# Designing a minibinder for TsaE

The target is TsaE from Rosistilla, a protein involved in making the tRNA modification threonylcarbamoyladenosine. Its binding site combines a strand, neighbouring helices and the C-terminal tail.

Target sequence: MHNHQLCRMSIHSLDDTDRLGRMLAQRLPDRATIGLVGTLGAGKTRLVQSVAAAIGVPEGTATSPTFTLIQPYHAANKKIYHVDAYRVNDLDEFLELGIEELMEEPGAWVFVEWGDRVADVFPDETLWLRIEVASPTQREVTFFGDPAVWESLFFNSL

Starting binder, 67 residues: SKEEMLRRFVRENRSALQKYFDFLSTGEPAPDFSLFDFSPEARELLFENIFLIEDILDEFEREERRR

On the target, the strand carries C7 to I11, one helix presents R19, M23 and R27, and F154 leads into the tail, F155 to L158. The binder meets them with two helices and a connecting loop.

All structures and binding effects here come from computation, not experiment. Each mutant alters the baseline, the best binder so far, and its substitutions are kept only if it becomes the new baseline.

## 1. F23Y+L24A+F47Y

Q: Binder F23 and L24, in helix 1, touch target R27, F154 to N156 and M23 between them. F47, in helix 2, meets target C7, F154 and F155. What does F23Y+L24A+F47Y do?

A: Predicted affinity falls sharply, and no reliable pose emerges. Burying hydroxyls or shrinking the leucine could each be costly.

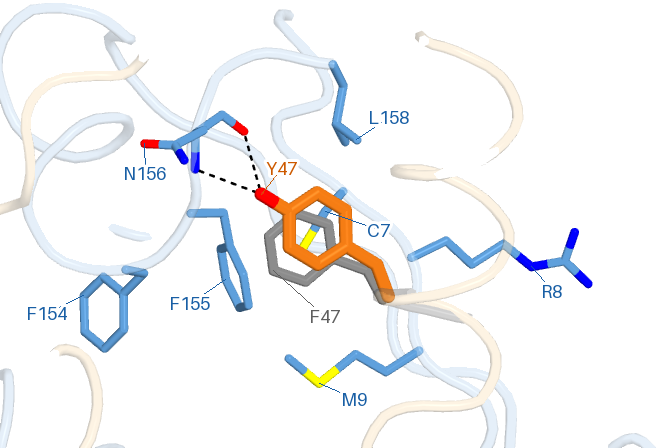
F47Y near target C7, F154 and F155, with the old side chain gray, the new one orange and target residues blue. Throughout, dashed lines are the polar contacts of just the one model drawn; the text counts only contacts that most of the models share.

## 2. Y20T+P29F+F47Y

Q: Binder Y20, in helix 1, hydrogen-bonds to the target's F154 backbone, loop residue P29 grazes target N156, and F47 meets target C7, F154 and F155. How does Y20T+P29F+F47Y fare?

A: It comes out behind in the prediction. T20 loses contact, while Y47 bonds to the target's F154 backbone and F29 rests on target N156 and L158. These gains may not repay losing Y20.

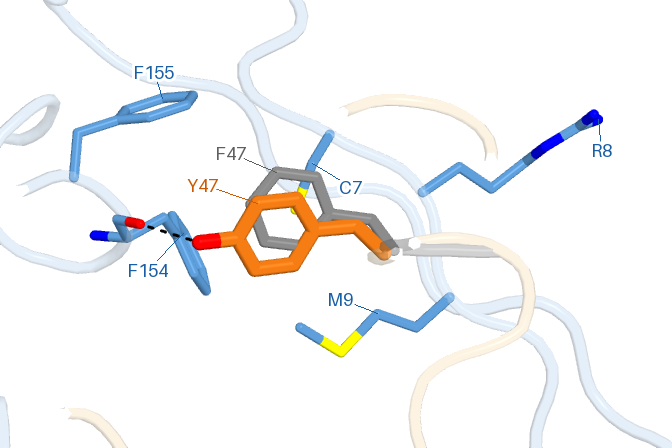
F47Y beside target C7, M9, F154 and F155.

## 3. L24R

Q: Binder L24 lies against target M23. What happens with L24R?

A: The mutant is less likely to bind, by the model. R24 keeps that contact and adds a backbone hydrogen bond with target Q26, but a charge probably suits this greasy spot poorly.

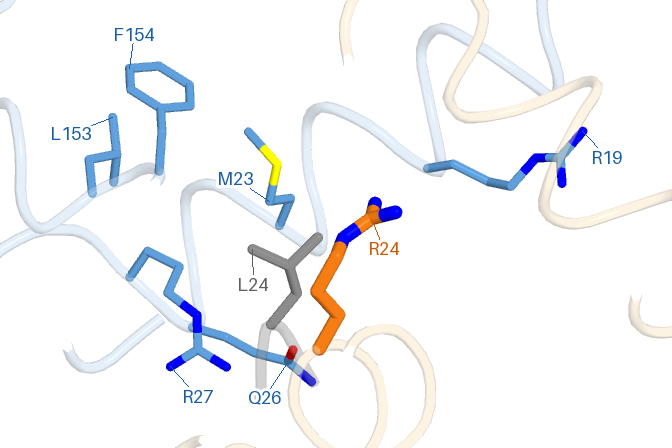
L24R near target M23, Q26 and R27.

## 4. Y20R+E48D+D55Y

Q: Binder Y20 bonds to target F154. In helix 2, E48 pairs backbones with target R8, and D55 forms a salt bridge with target R19. What follows from Y20R+E48D+D55Y?

A: The predicted effect is strongly negative, and the binder's placement is uncertain. Tyrosine cannot keep the salt bridge, which is one possible cause.

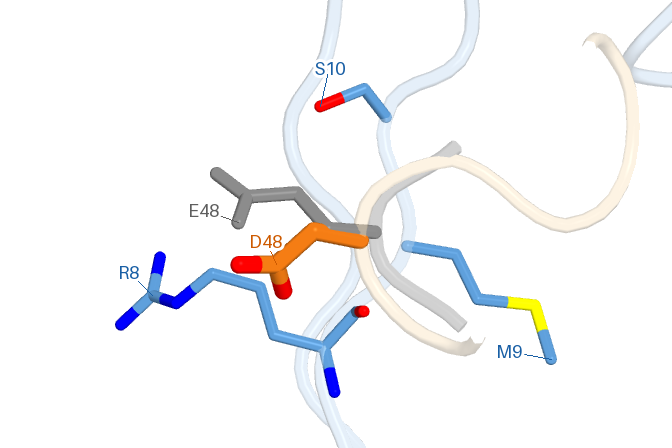
E48D beside target R8, M9 and S10.

## 5. F47I

Q: Binder F47 sits against target C7, F154 and F155. What does F47I change?

A: Predicted affinity rises, making this the baseline. I47 keeps the same partners, and binder F51 gains target M9. A smaller, still hydrophobic side chain may let helix 2 settle better.

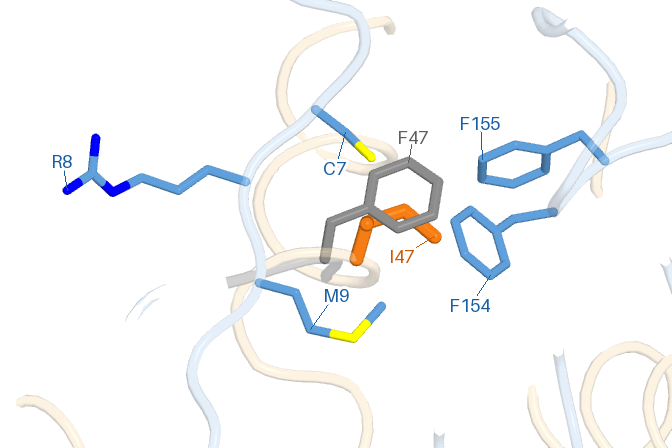
F47I among target C7, M9, F154 and F155.

## 6. F36Q+I47V+I50Y

Q: Binder loop residue F36 has no stable partner, I47 touches target C7, F154 and F155, and I50 touches target M9 and M23. Where does F36Q+I47V+I50Y land?

A: It scores far below the baseline, with no dependable predicted pose. Valine may underfill its space, or tyrosine may crowd the methionines.

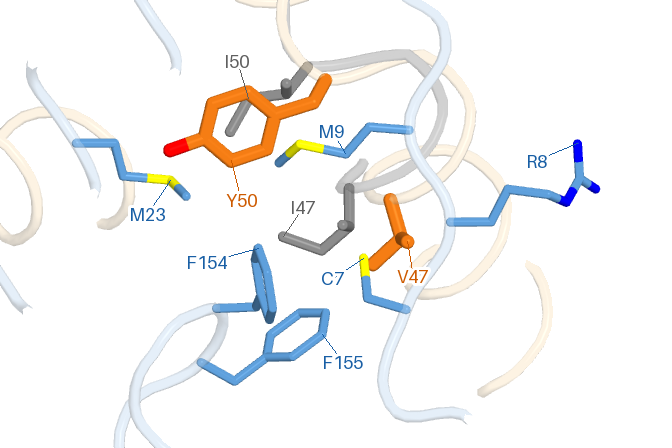
I47V+I50Y near target C7, M9, M23 and F155.

## 7. A30M+F36Y+I47S

Q: In the binder loop, A30 makes a backbone hydrogen bond with target N156, and F36 lacks a steady contact. I47 meets target C7, F154 and F155. What about A30M+F36Y+I47S?

A: Predicted affinity drops steeply. Neither M30 nor Y36 holds the target. S47 bonds to the target's R8 backbone and keeps F155 but loses C7 and F154, suggesting that a polar bond poorly replaces hydrophobic packing.

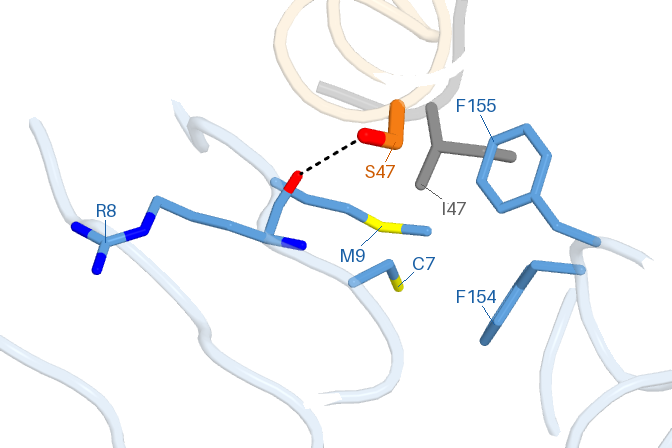
I47S beside target C7, R8, F154 and F155.

## 8. S25F+E48H+D58E

Q: Binder S25, in helix 1, brushes target Q26. E48 now pairs backbones with target S10, near the acidic E140, while binder D58 has no steady partner. How does S25F+E48H+D58E compare?

A: It comes out ahead in the prediction and becomes the baseline. F25 covers target R22 and M23. H48 keeps the backbone pairing, lies against target R8 and M9, and hydrogen-bonds to S10 and E140. Binder E58 stays free. Added packing and relief of charge repulsion may both help.

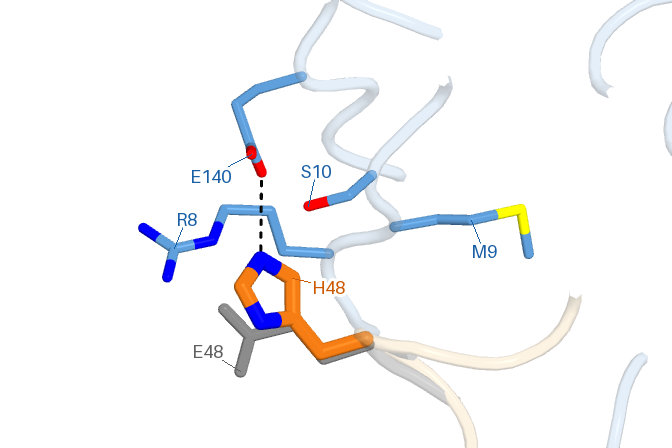
E48H with target R8, M9, S10 and E140.

## 9. F23L+L24E+F33Y

Q: Binder F23 touches target R27, F155 and N156, L24 touches target M23 and F154, and loop residue F33 touches target N156 and L158. What does F23L+L24E+F33Y do?

A: By the model, it is much less likely to bind, and its pose is unresolved. Charge at position 24 is again a suspect, though it is not isolated here.

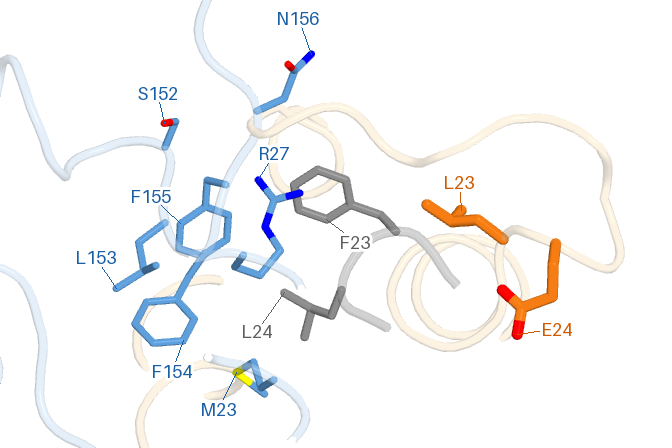
F23L+L24E near target M23, R27 and F154.

## 10. P29A+L35F+E54L

Q: Binder loop residues P29 and L35 make no lasting contact, while E54, in helix 2, forms a salt bridge with target R19. What comes of P29A+L35F+E54L?

A: The predicted effect is positive, so all three enter the baseline. F35 rests on target F155 and pairs backbones with N156, which binder A29 grazes. L54 lies along target R19, and binder E58 takes up a salt bridge to it. The loop plausibly grips the tail better.

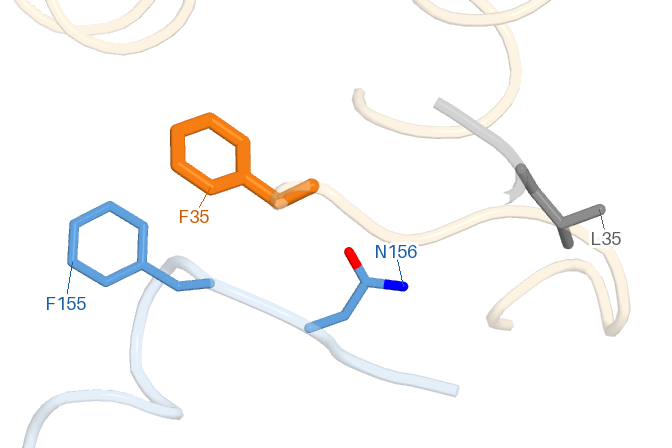
L35F beside target F155 and N156.

## 11. S34T+H48Q+I50P

Q: Binder loop residue S34 touches target S157 and L158, H48 engages target R8 to S10 and E140, and I50 meets target M9. How does S34T+H48Q+I50P fare?

A: It falls far behind in the prediction. T34 adds target N156 and P50 retains target M9, but Q48 keeps only its backbone bond. Lost histidine contacts or a proline-distorted helix could be responsible.

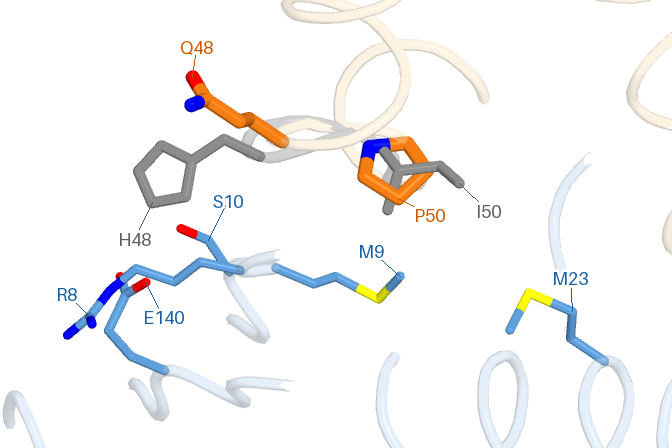
H48Q+I50P near target M9, S10 and E140.

## 12. F23I+F25D+S34N

Q: Binder F23 meets target R27, F154 and N156, F25 covers target R19, R22 and M23, and S34 touches target S157 and L158. What happens with F23I+F25D+S34N?

A: Predicted affinity falls heavily, leaving no trustworthy pose. Aromatic packing may matter more here than placing an acid near the arginines.

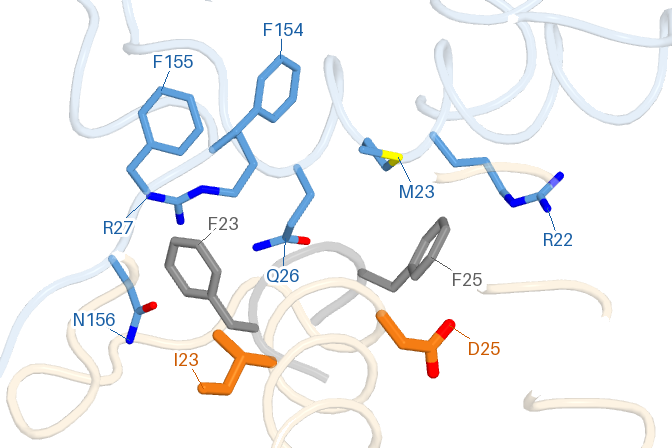
F23I+F25D near target R22, M23, R27 and F154.

## 13. D32L+S34G+F51Y

Q: Binder D32 skims target L158, and S34 touches target S157 and L158. F51, in helix 2, sits among target I11, D16, R19, L20 and M23. Where does D32L+S34G+F51Y land?

A: It scores far below the baseline, and the model cannot place it confidently. A buried hydroxyl or a looser loop might explain this.

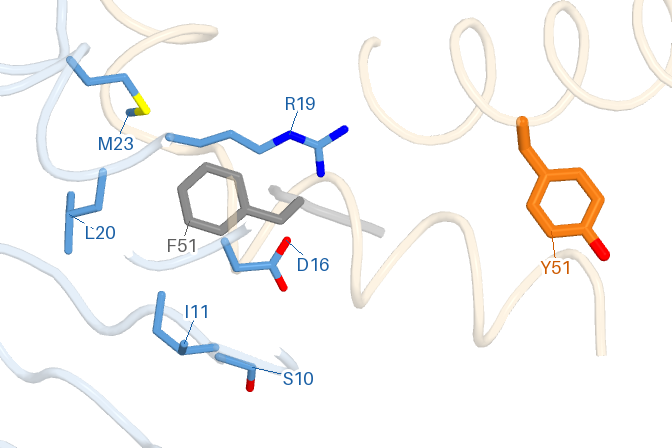
F51Y among target I11, D16, R19, L20 and M23.

## 14. F51L

Q: Binder F51 occupies that same pocket between the target's strand and helix. What does F51L do alone?

A: The predicted effect is large and negative, with no convincing pose. Hydrophobicity alone seems insufficient, and the pocket probably needs the ring's size and shape.

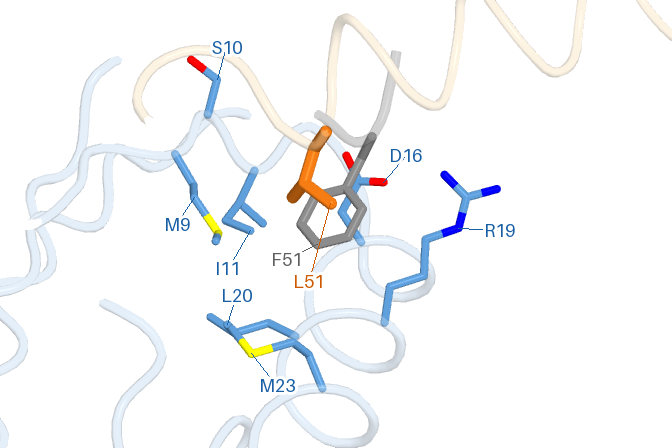
F51L among target I11, R19, L20 and M23.

## 15. P31L

Q: Binder loop residue P31 only grazes target L158. What follows from P31L?

A: The mutant is far less likely to bind, by the model. L31 has no stable partner, and the contacts do not explain the drop. Proline may help shape the loop.

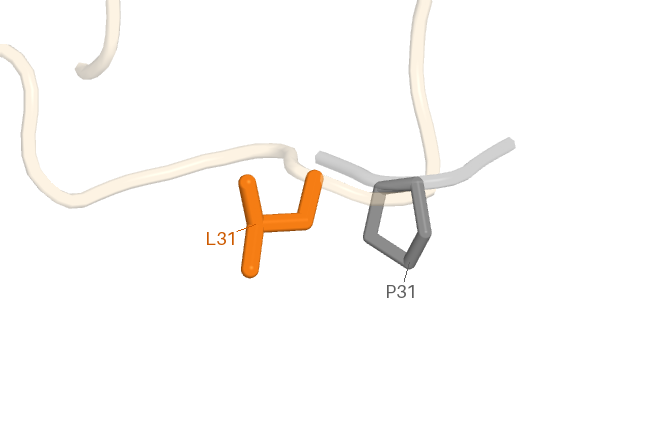
P31L, with no target residue close enough to draw.

## 16. L24V+F35N+L54Y

Q: Binder L24 touches target M23 and F154, F35 holds target F155 and N156, and L54 lies on target R19. How does L24V+F35N+L54Y compare?

A: Predicted affinity falls. V24 loses target F154, and N35 releases the tail. Y54 still meets target R19, but binder E58 loses its salt bridge. Any of these losses could contribute.

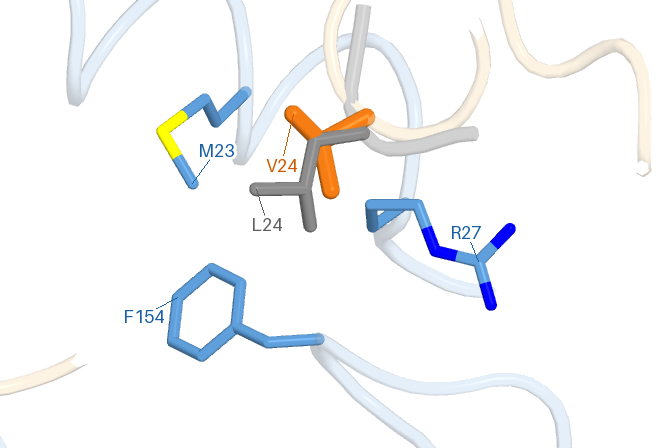
L24V near target M23, R27 and F154.

## What the predictions favor

The best design is mutant 10, carrying S25F+P29A+L35F+F47I+E48H+E54L+D58E. It scores far above the start in the prediction, with a confidently modelled interface.

Final sequence: SKEEMLRRFVRENRSALQKYFDFLFTGEAAPDFSFFDFSPEARELLIHNIFLILDILEEFEREERRR

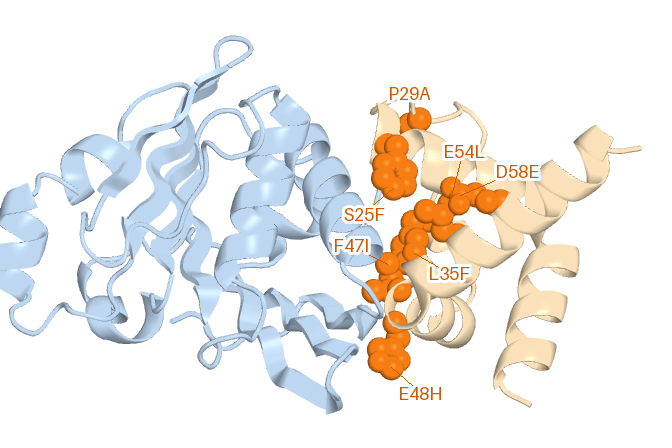
The final complex, with the target pale blue, the binder pale orange and side chains that differ from the start as orange spheres.

In binder helix 2, single substitutions support phenylalanine at 51, beside target I11 and L20, and isoleucine at 47, beside target C7 and F155. Combined substitutions suggest histidine at 48 for target S10 and E140, with leucine at 54 and acids at 55 and 58 around target R19.

In helix 1, the predictions favor Y20 bonding to the target's F154 backbone and hydrophobic F23, L24 and F25 covering the surface around target M23. In the loop, they favor keeping P31 and setting F35 against the target's tail.

They disfavor charge at binder position 24 and leucine at 31 or 51. Less certainly, because these changes come in combinations, they also disfavor polar residues at 25, 35 or 47, tyrosine at 51 and proline at 50.